# Side-chain swaps in a minibinder against Coq4

The target was the coenzyme Q (ubiquinone) biosynthesis protein Coq4 from Synechococcales.

Target sequence: MFASSKMLENWNSRELDLTGFFHYMEQPGTATDNASISKIFTQIGVNDQMLKNVLNNPDTKALVCSRYQPKPVQLDDLLKLPEISFGHQWAVFMKKNRLNPNFFINDGGNDDRTYLINRLHNTHDIWHVLLNFDTSEAGEAGMNAFTYAQCYSPTTCMLMAAKLVRAISAPEETRQRMMNNIATGYKLGQELQAFIAVKWEENWQMPLRELRREVGITNEYI

Starting minibinder: RRRRRDDDDDDDEEELKEFLKKFMQVYQLAQEIFALIELMVKVMENEDLSEEEKKEILKILQKLIQRRLKMIIDLLDEMEEMPNGRRFMKV

Backbone model:
């Protein structure tokens, strides 16, 4: 379902902040940009439709109803696990990219939308490792496509569009790599179970190859 | 900007609504691009199509995506060029 002009009638001008979207067009890659874009879609009501669609999945509904809270984790503890493990590989990815686990408790208050958005943000970097998309613009475009196919997130849709616009002036090889990642990410997002509903944080010790197989990812996509 | 006229706030509000309409048109175009990508994936996986047929259909779909990207660029340029466009883009 596409946004309508009726949704715009409920908009509150004092809270509009498009800075993140236009800043991303010039300098991609800040979490502030994602939060600003998501806030716009909340203010105009589009994220309400995303919430409804995501909660139609019974596994996702169960996760939200339980208010699942994973145990906090230290990357250095995960690095002690065998190299083949999901936890070790995720910790390597986080350290390589100078990322830290979000230790904020995802309480969502009493609001399902806030819980889901925080869960999405808190697991985004886990999905990078499962899907083997790096942090380049092409890798993140694949992530945007995957997330859109699973959640119909307006924010990821806009971020994908911004990446494609930026890629117009990029070398042909860069554009082709981006389109290939977008197609792969979208296909996997349509085929696989709801990643947001998986309790990834209970499986740190599992070999990464085995975890990928359990969620339907085959070697030909890795 | 003329802040002292009684209807300046109304003009700004109407301009901001137009700005948001353009932003939502960008969103709609982005959604259409994903629909075209879905068709491309289905074409690539279709075993009833010859390689020549796949190539021809993919060229058409890629052109339709490029057209939508051009429309997005035009909308973004229009938003930036509006009298208060840069103000609307900032807090």
């Amino acid at each position: 379902m596409f946004a309508s002009s009726k949704m715009l009638e409920n908009w509150n001008s004092r809270e509009l902040d498009l800075t993140g979207f236009f800043h991303y067009m010039e300098q991609p890659g800040t979490a502030t940009d994602n939060a600003s874009i998501s806030k716009i879609f909340t203010q105009i009501g589009v994220n309400d439709q995303m919430l409804k669609n995501v909660l139609n999945n019974p596994d996702t509904k169960a996760l939200v109803c339980s208010r699942y809270q994973p145990k906090p984790v230290q990357l250095d503890d995960l690095l002690k696990l065998p190299e083949i493990s999901f936890g070790h590989q995720w910790a390597v990815f986080m350290k390589k990219n100078r990322l830290n686990p979000n230790f904020f408790i995802n309480d969502g208050g009493n609001d399902d939308r806030t819980y889901l958005i925080n869960r999405l943000h808190n697991t985004h970097d886990i999905w990078h490792v499962l899907l083997n998309f790096d942090t380049s613009e092409a890798g993140e475009a694949g992530m945007n496509a995957f997330t859109y196919a699973q959640c119909y997130s307006p924010t990821t849709c806009m971020l994908m569009a911004a990446k494609l616009v930026r890629a117009i002036s990029a070398p042909e090889e860069t554009r082709q790599r981006m389109m290939n990642n977008i197609a792969t990410g979208y296909k996997l997002g349509q085929e696989l179970q709801a990643f947001i509903a998986v309790k990834w944080e209970e499986n740190w010790q599992m070999p990464l190859r085995e975890l990928r197989r359990e969620v339907g990812i085959t070697n030909e996509y890795i | 900007r003329r802040r002292r006229r009684d209807d300046d706030d109304d003009d700004d509000e109407e301009e901001l609504k137009e700005f948001l309409k353009k932003f939502m048109q960008v969103y709609q175009l982005a959604q259409e691009i994903f629909a075209l990508i879905e068709l491309m994936v289905k074409v690539m996986e279709n075993e009833d199509l010859s390689e020549e047929e796949k190539k021809e259909i993919l060229k058409i779909l890629q052109k339709l995506i490029q057209r939508r990207l051009k429309m997005i660029i035009d909308l973004l340029d229009e938003m930036e060029e509006m009298p208060n466009g840069r103000r609307f883009m900032k807090v």

All structures and binding effects described here are a model's estimates, and none was measured.

## Round 1: Tyr27Trp/Leu69Phe

Tyr27Trp/Leu69Phe made predicted binding far weaker, and the starting design remained the template. Tyr27, in the binder's first helix, had nestled among target Phe41, Val46, Pro154, Cys157 and Met158, while Leu69, in the second, had met target Leu164. The variant could not be placed reliably, so crowding by either larger side chain was only a possibility.

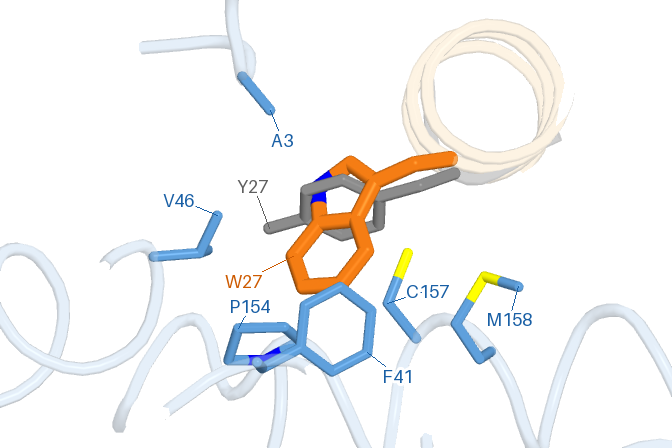
Tyr27Trp overlaid on the earlier pose, with the old side chain gray, the new one orange, and target residues including Phe41 and Met158 blue. The close-ups each come from a single predicted structure, whose polar contacts are dashed; some don't hold up in repeat predictions, and the text doesn't count them.

## Round 2: Leu16Met/Gln66Phe

Leu16Met/Gln66Phe improved the modelled interface and became the template. In the first helix, position 16 exchanged target Trp11 for target Ser13 and Leu16. In the second, Gln66 had lacked a stable partner, whereas Phe66 reached target Ile168, as binder Leu69 now did. Covering this hydrophobic residue plausibly helped, although neither swap was tested alone.

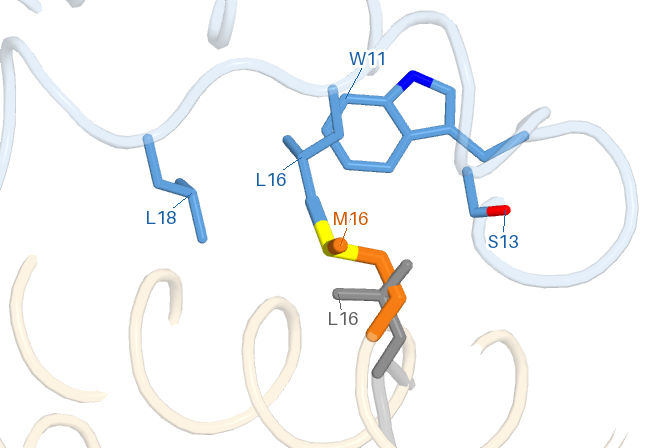
Leu16Met with target Trp11, Ser13, Leu16 and Leu18.

## Round 3: Glu13Tyr/Val41Leu

With Glu13Tyr/Val41Leu, both in the first helix, computed binding hardly moved, and the template was kept. Glu13 had grazed target Trp11; tyrosine hydrogen-bonded to its backbone and lay against it and Arg14. Leu41 kept target Lys187 but lost Ala183, and binder Val41's neighbours Ile37 and Met40 also lost contacts, perhaps offsetting the gains.

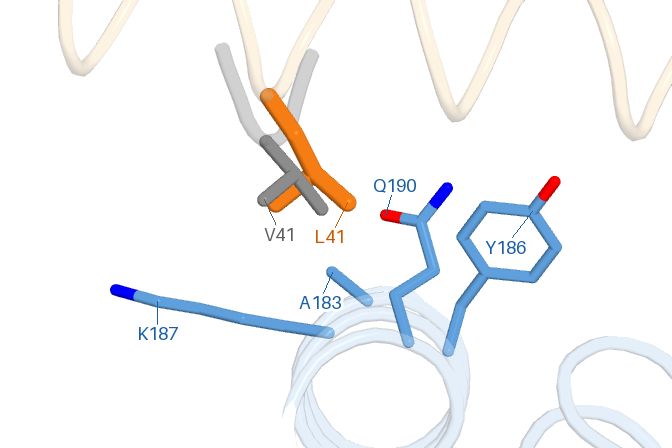
Val41Leu with target Ala183, Tyr186 and Lys187.

## Round 4: Gln31Val/Phe88Met

The predicted effect of Gln31Val/Phe88Met was neutral, so neither was retained. First-helix position 31 only brushed the target with either side chain. In the binder's terminal loop, Met88 added target Leu18 to the existing Phe22 contact, but binder Ile73 lost target Ile168.

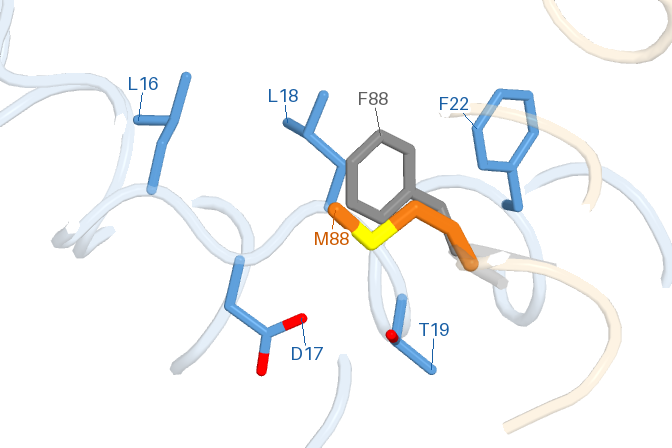
Phe88Met with target Leu18 and Phe22.

## Round 5: Leu76Met/Phe88Tyr

Leu76Met/Phe88Tyr left predicted binding similar and was set aside. Second-helix position 76 held target Met25 but released Phe21, while position 88 shifted from target Phe22 to Leu18. Both sites remained against hydrophobic surface, which may explain the tolerance.

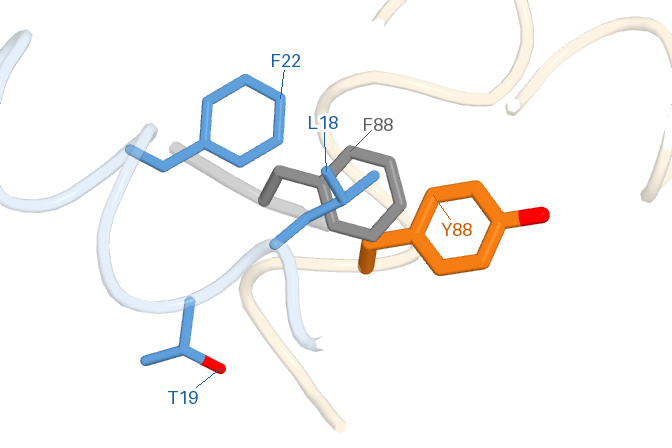
Phe88Tyr with target Leu18, Thr19 and Phe22.

## Round 6: Phe34Met/Glu45Asp

Phe34Met/Glu45Asp, both in the first helix, gave a comparable predicted binder, and the template stood. Methionine preserved the phenylalanine's contacts with target Tyr148, Met160 and Tyr186, though not Ala145 or Cys157. The shorter Asp45 retained both the salt bridge to target Lys187 and the proximity to like-charged Glu191.

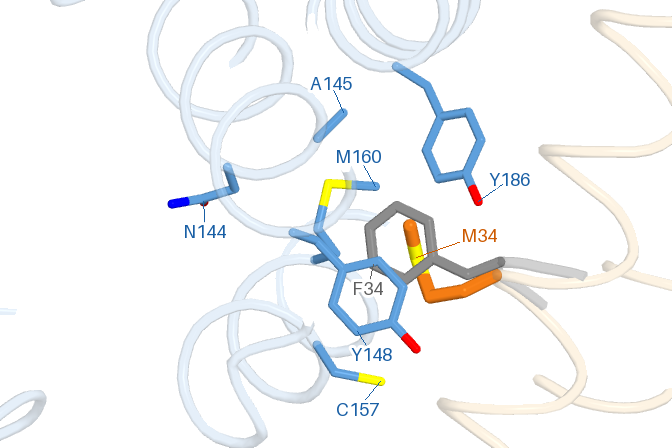
Phe34Met with target Tyr148, Met160 and Tyr186.

## Round 7: Phe23Tyr/Glu38Lys

Computed binding fell sharply with Phe23Tyr/Glu38Lys, and this first-helix pair was discarded. Phe23 had sat among target Phe21, Ile40, Phe41 and Met158, and Glu38 had hydrogen-bonded to target Tyr186 and Gln190. No dependable pose emerged. Either a hydroxyl in a nonpolar pocket or the loss of a hydrogen-bond acceptor could have been responsible.

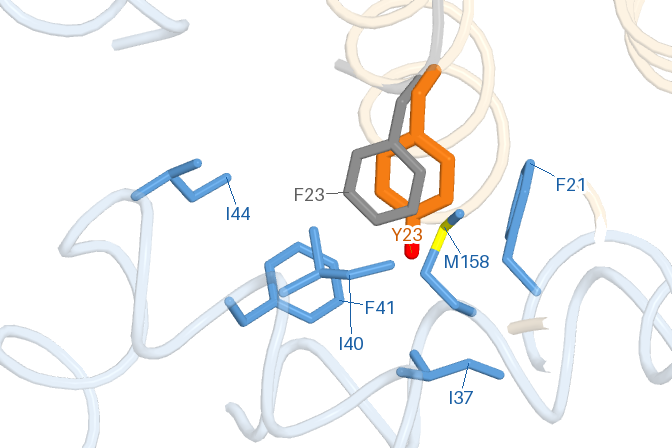
Phe23Tyr overlaid on the earlier pose, with target Phe21, Ile40, Phe41 and Met158.

## Round 8: Gln28Glu/Glu45Thr

Gln28Glu/Glu45Thr made little difference to the modelled interface and was not adopted. In the first helix, previously unengaged position 28 touched target Phe2. Thr45 still met target Lys187, but gave up the salt bridge along with the repulsion from Glu191, effects that may have cancelled.

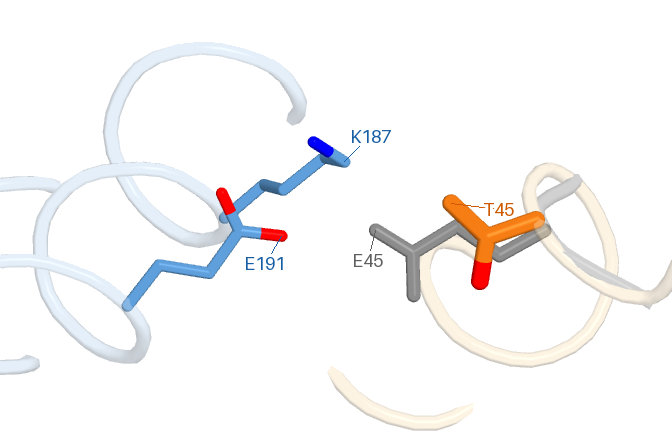
Glu45Thr with target Lys187 and Glu191.

## Round 9: Glu38Ile/Leu69Phe

Glu38Ile/Leu69Phe was a much poorer predicted binder and was dropped. Isoleucine could not supply Glu38's hydrogen bonds to target Tyr186 and Gln190, and phenylalanine added bulk where Leu69 had met target Leu164 and Ile168. With the pose uncertain, the cause remained unresolved.

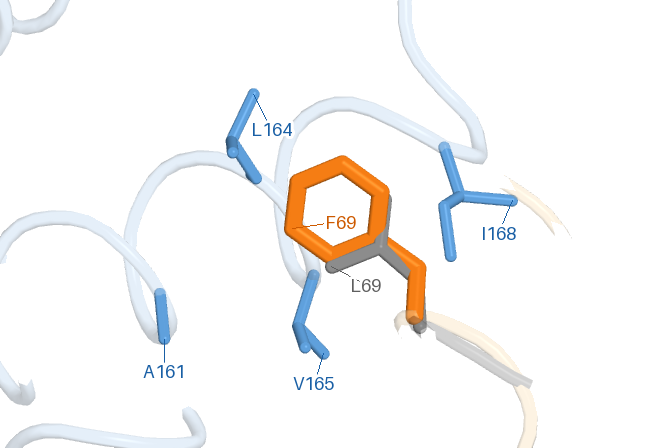
Leu69Phe overlaid on the earlier pose, with target Leu164, Val165 and Ile168.

## Round 10: Met24Phe/Leu76His

After Met24Phe/Leu76His, predicted binding was essentially level, leaving the template in place. First-helix Phe24 added target Leu8 to the methionine's partners, Ala3 and Ile44. The more polar His76 traded target Phe21 for Phe22 and kept Met25, suggesting that this site did not strictly require leucine.

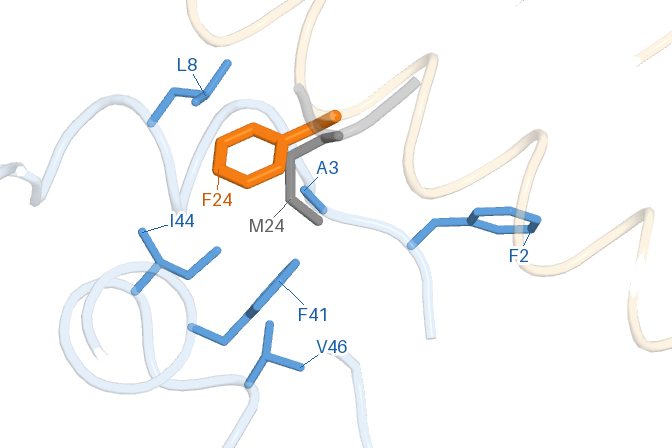
Met24Phe with target Ala3, Leu8 and Ile44.

## Round 11: Lys17Gln/Phe34Met

Lys17Gln/Phe34Met had no clear predicted effect and went no further. In the first helix, Lys17 had skimmed target Leu8, whereas glutamine rested on Trp11. Met34 again lost target Ala145 and Cys157, its flexible hydrophobic chain apparently covering enough of the remaining site.

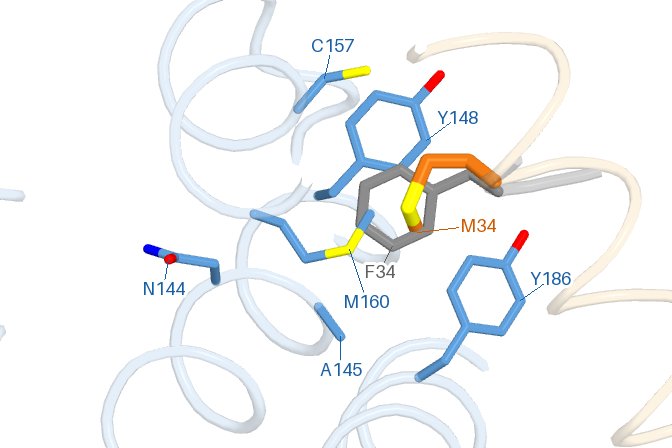
Phe34Met with target Ala145, Tyr148, Cys157 and Met160.

## Round 12: Val26Ile/Ile37Val

Computed binding went up with Val26Ile/Ile37Val, and both first-helix swaps entered the template. The longer Ile26 reached target Phe21 as well as Met158, while the shorter Val37 kept target Ile182 and Tyr186. Binder Phe23, Leu76 and Phe88 gained target Leu18, Phe22 and Asp17, respectively, although binder Phe19 and Ile73 lost contacts. A closer hydrophobic fit was plausible, but could not be assigned to either swap.

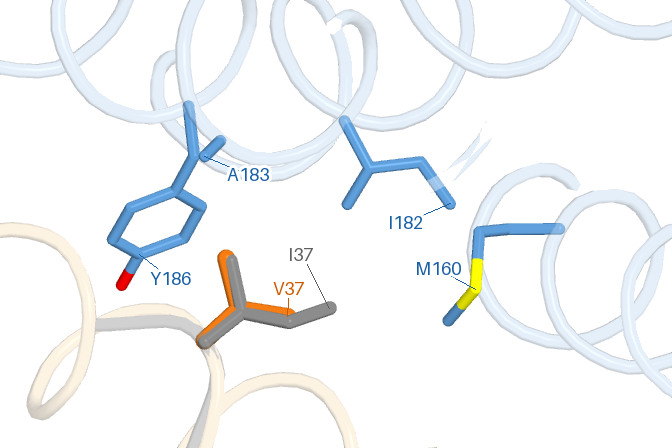
Ile37Val with target Met160, Ile182 and Tyr186.

## Round 13: Glu80Lys/Phe88Gln

Glu80Lys/Phe88Gln left computed binding about where it was and was not kept. Second-helix position 80, previously without a lasting contact, met target Phe22 and formed a salt bridge with Glu26. Gln88 exchanged part of the ring's packing for hydrogen bonds to target Leu18 and Thr19. The contacts did not explain the absence of a gain.

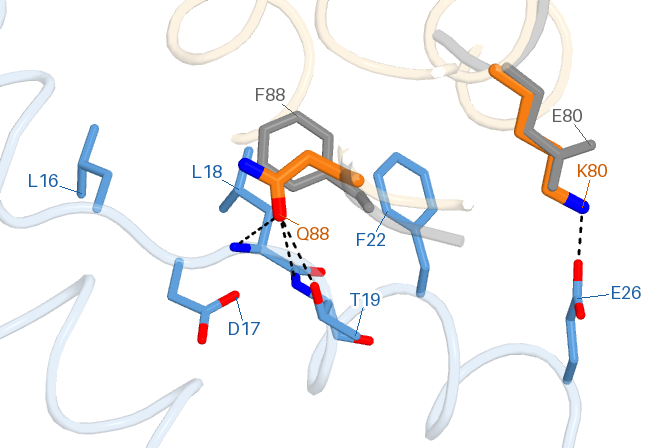
Glu80Lys/Phe88Gln with target Leu18, Thr19, Phe22 and Glu26.

## Round 14: Phe34Ile/Lys63Gln

The modelled interface neither improved nor deteriorated appreciably with Phe34Ile/Lys63Gln, so the template persisted. Like methionine, Ile34 held target Tyr148, Met160 and Tyr186 while losing Ala145 and Cys157. Second-helix position 63 had no consistent target partner before or after.

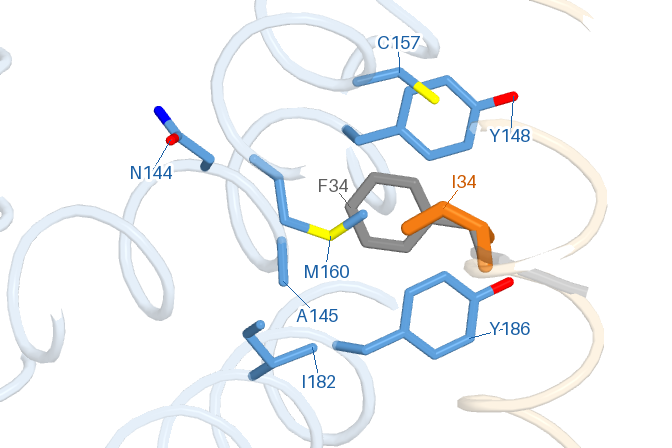
Phe34Ile with target Tyr148, Met160 and Tyr186.

## Round 15: Lys21Glu/Phe34Ile

Lys21Glu/Phe34Ile yielded similar predicted binding and was passed over. First-helix position 21 only grazed target Leu8 with either charge. Ile34 repeated its earlier contacts, again suggesting that an aromatic ring was dispensable there.

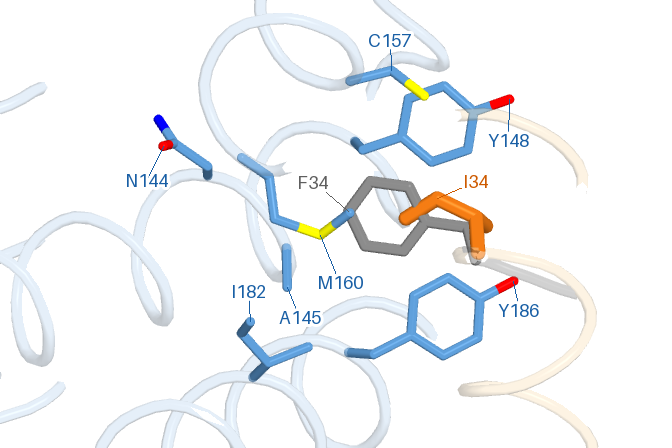
Phe34Ile with target Ala145, Tyr148, Cys157 and Tyr186.

## Round 16: Leu69Ala/Phe88Gln

For Leu69Ala/Phe88Gln, the predicted effect was negligible, and the template was unchanged. Even alanine reached the leucine's partners, target Leu164, Val165 and Ile168, implying a close approach of the helices. Gln88 made no lasting contact this time, casting doubt on its earlier hydrogen bonds. Binder Glu38 also lost its bond to target Gln190.

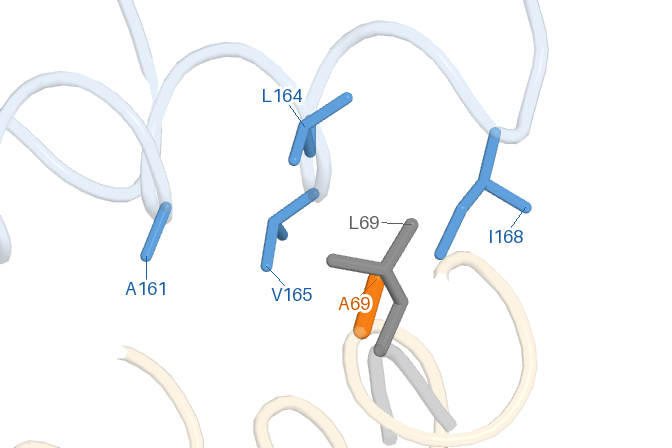
Leu69Ala with target Leu164, Val165 and Ile168.

## Round 17: Glu45Asp/Phe88Gln

Glu45Asp/Phe88Gln held computed binding steady and was not carried forward. Asp45 kept the salt bridge to target Lys187 but no longer lay against it. Of the ring's partners, target Asp17, Leu18, Thr19 and Phe22, Gln88 retained only Phe22, suggesting that this loop position contributed little.

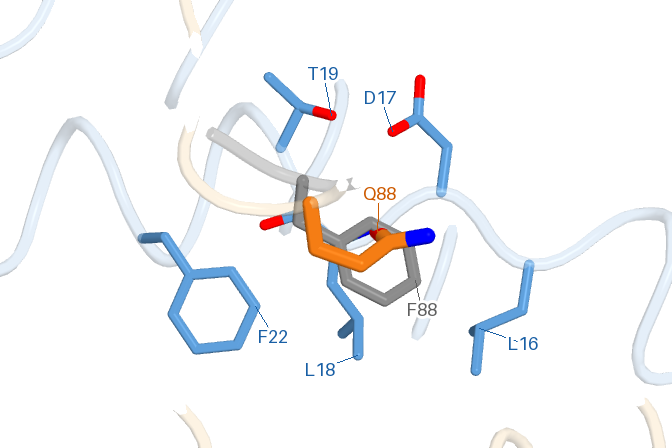
Phe88Gln with target Asp17, Leu18, Thr19 and Phe22.

## Round 18: Phe19Lys/Leu69Phe

The modelled interface deteriorated with Phe19Lys/Leu69Phe, and the pair was rejected. First-helix Lys19 still touched target Leu18, but brought a charge to a hydrophobic contact. Phe69 kept target Leu164 and Ile168 and lost Val165, while contacts shifted elsewhere. The ring could thus be accommodated, though perhaps awkwardly; either swap might have caused the decline.

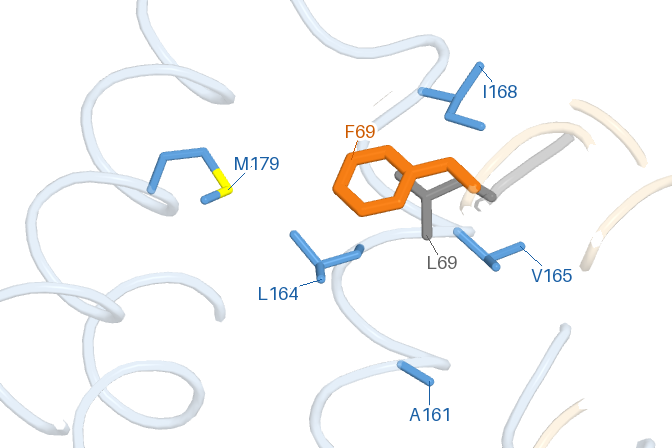
Leu69Phe with target Leu164, Val165 and Ile168.

## The resulting design

The best design came from round 12 and carried Leu16Met/Val26Ile/Ile37Val/Gln66Phe. It was a far better predicted binder than the start, with a confidently modelled interface.

Final sequence: RRRRRDDDDDDDEEEMKEFLKKFMQIYQLAQEIFALVELMVKVMENEDLSEEEKKEILKILQKLIFRRLKMIIDLLDEMEEMPNGRRFMKV

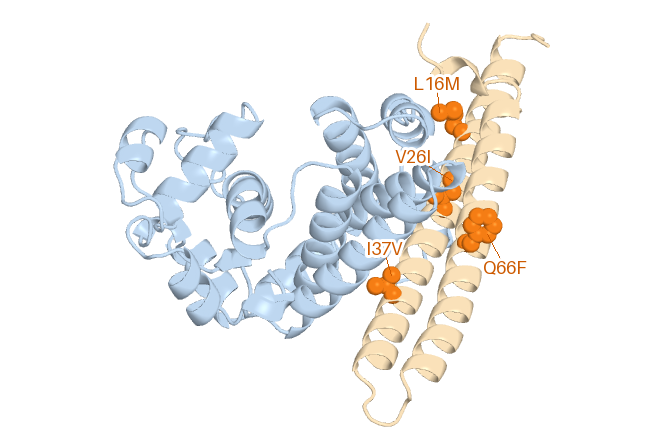
The final complex, with the target pale blue, the binder pale orange and the changed side chains as orange spheres.

## What the target wants from a binder

The predictions favored a broad hydrophobic face. On the binder's first helix, Leu20, Phe23, Ile26 and Tyr27 covered the target surface around Leu8, Phe21, Phe41 and Met158. Position 34 accepted phenylalanine, methionine or isoleucine against target Tyr148, Met160 and Tyr186, followed by Val37 and Val41 along the helix. On the second helix, Phe66 and a leucine or alanine at 69 covered target Ile168, while Leu76 met Phe21, Phe22 and Met25. The predicted gains came in pairs, Met16 with Phe66 and Ile26 with Val37.

The predictions also favored keeping Glu38 as a hydrogen-bond acceptor for target Tyr186 and Gln190, whereas binder positions 45, 76 and 88 were permissive. They argued against phenylalanine at 69 and replacement of Glu38, which accompanied a predicted loss whenever tried, and more tentatively against Trp27, Tyr23 and Lys19. None of these swaps was tested in isolation.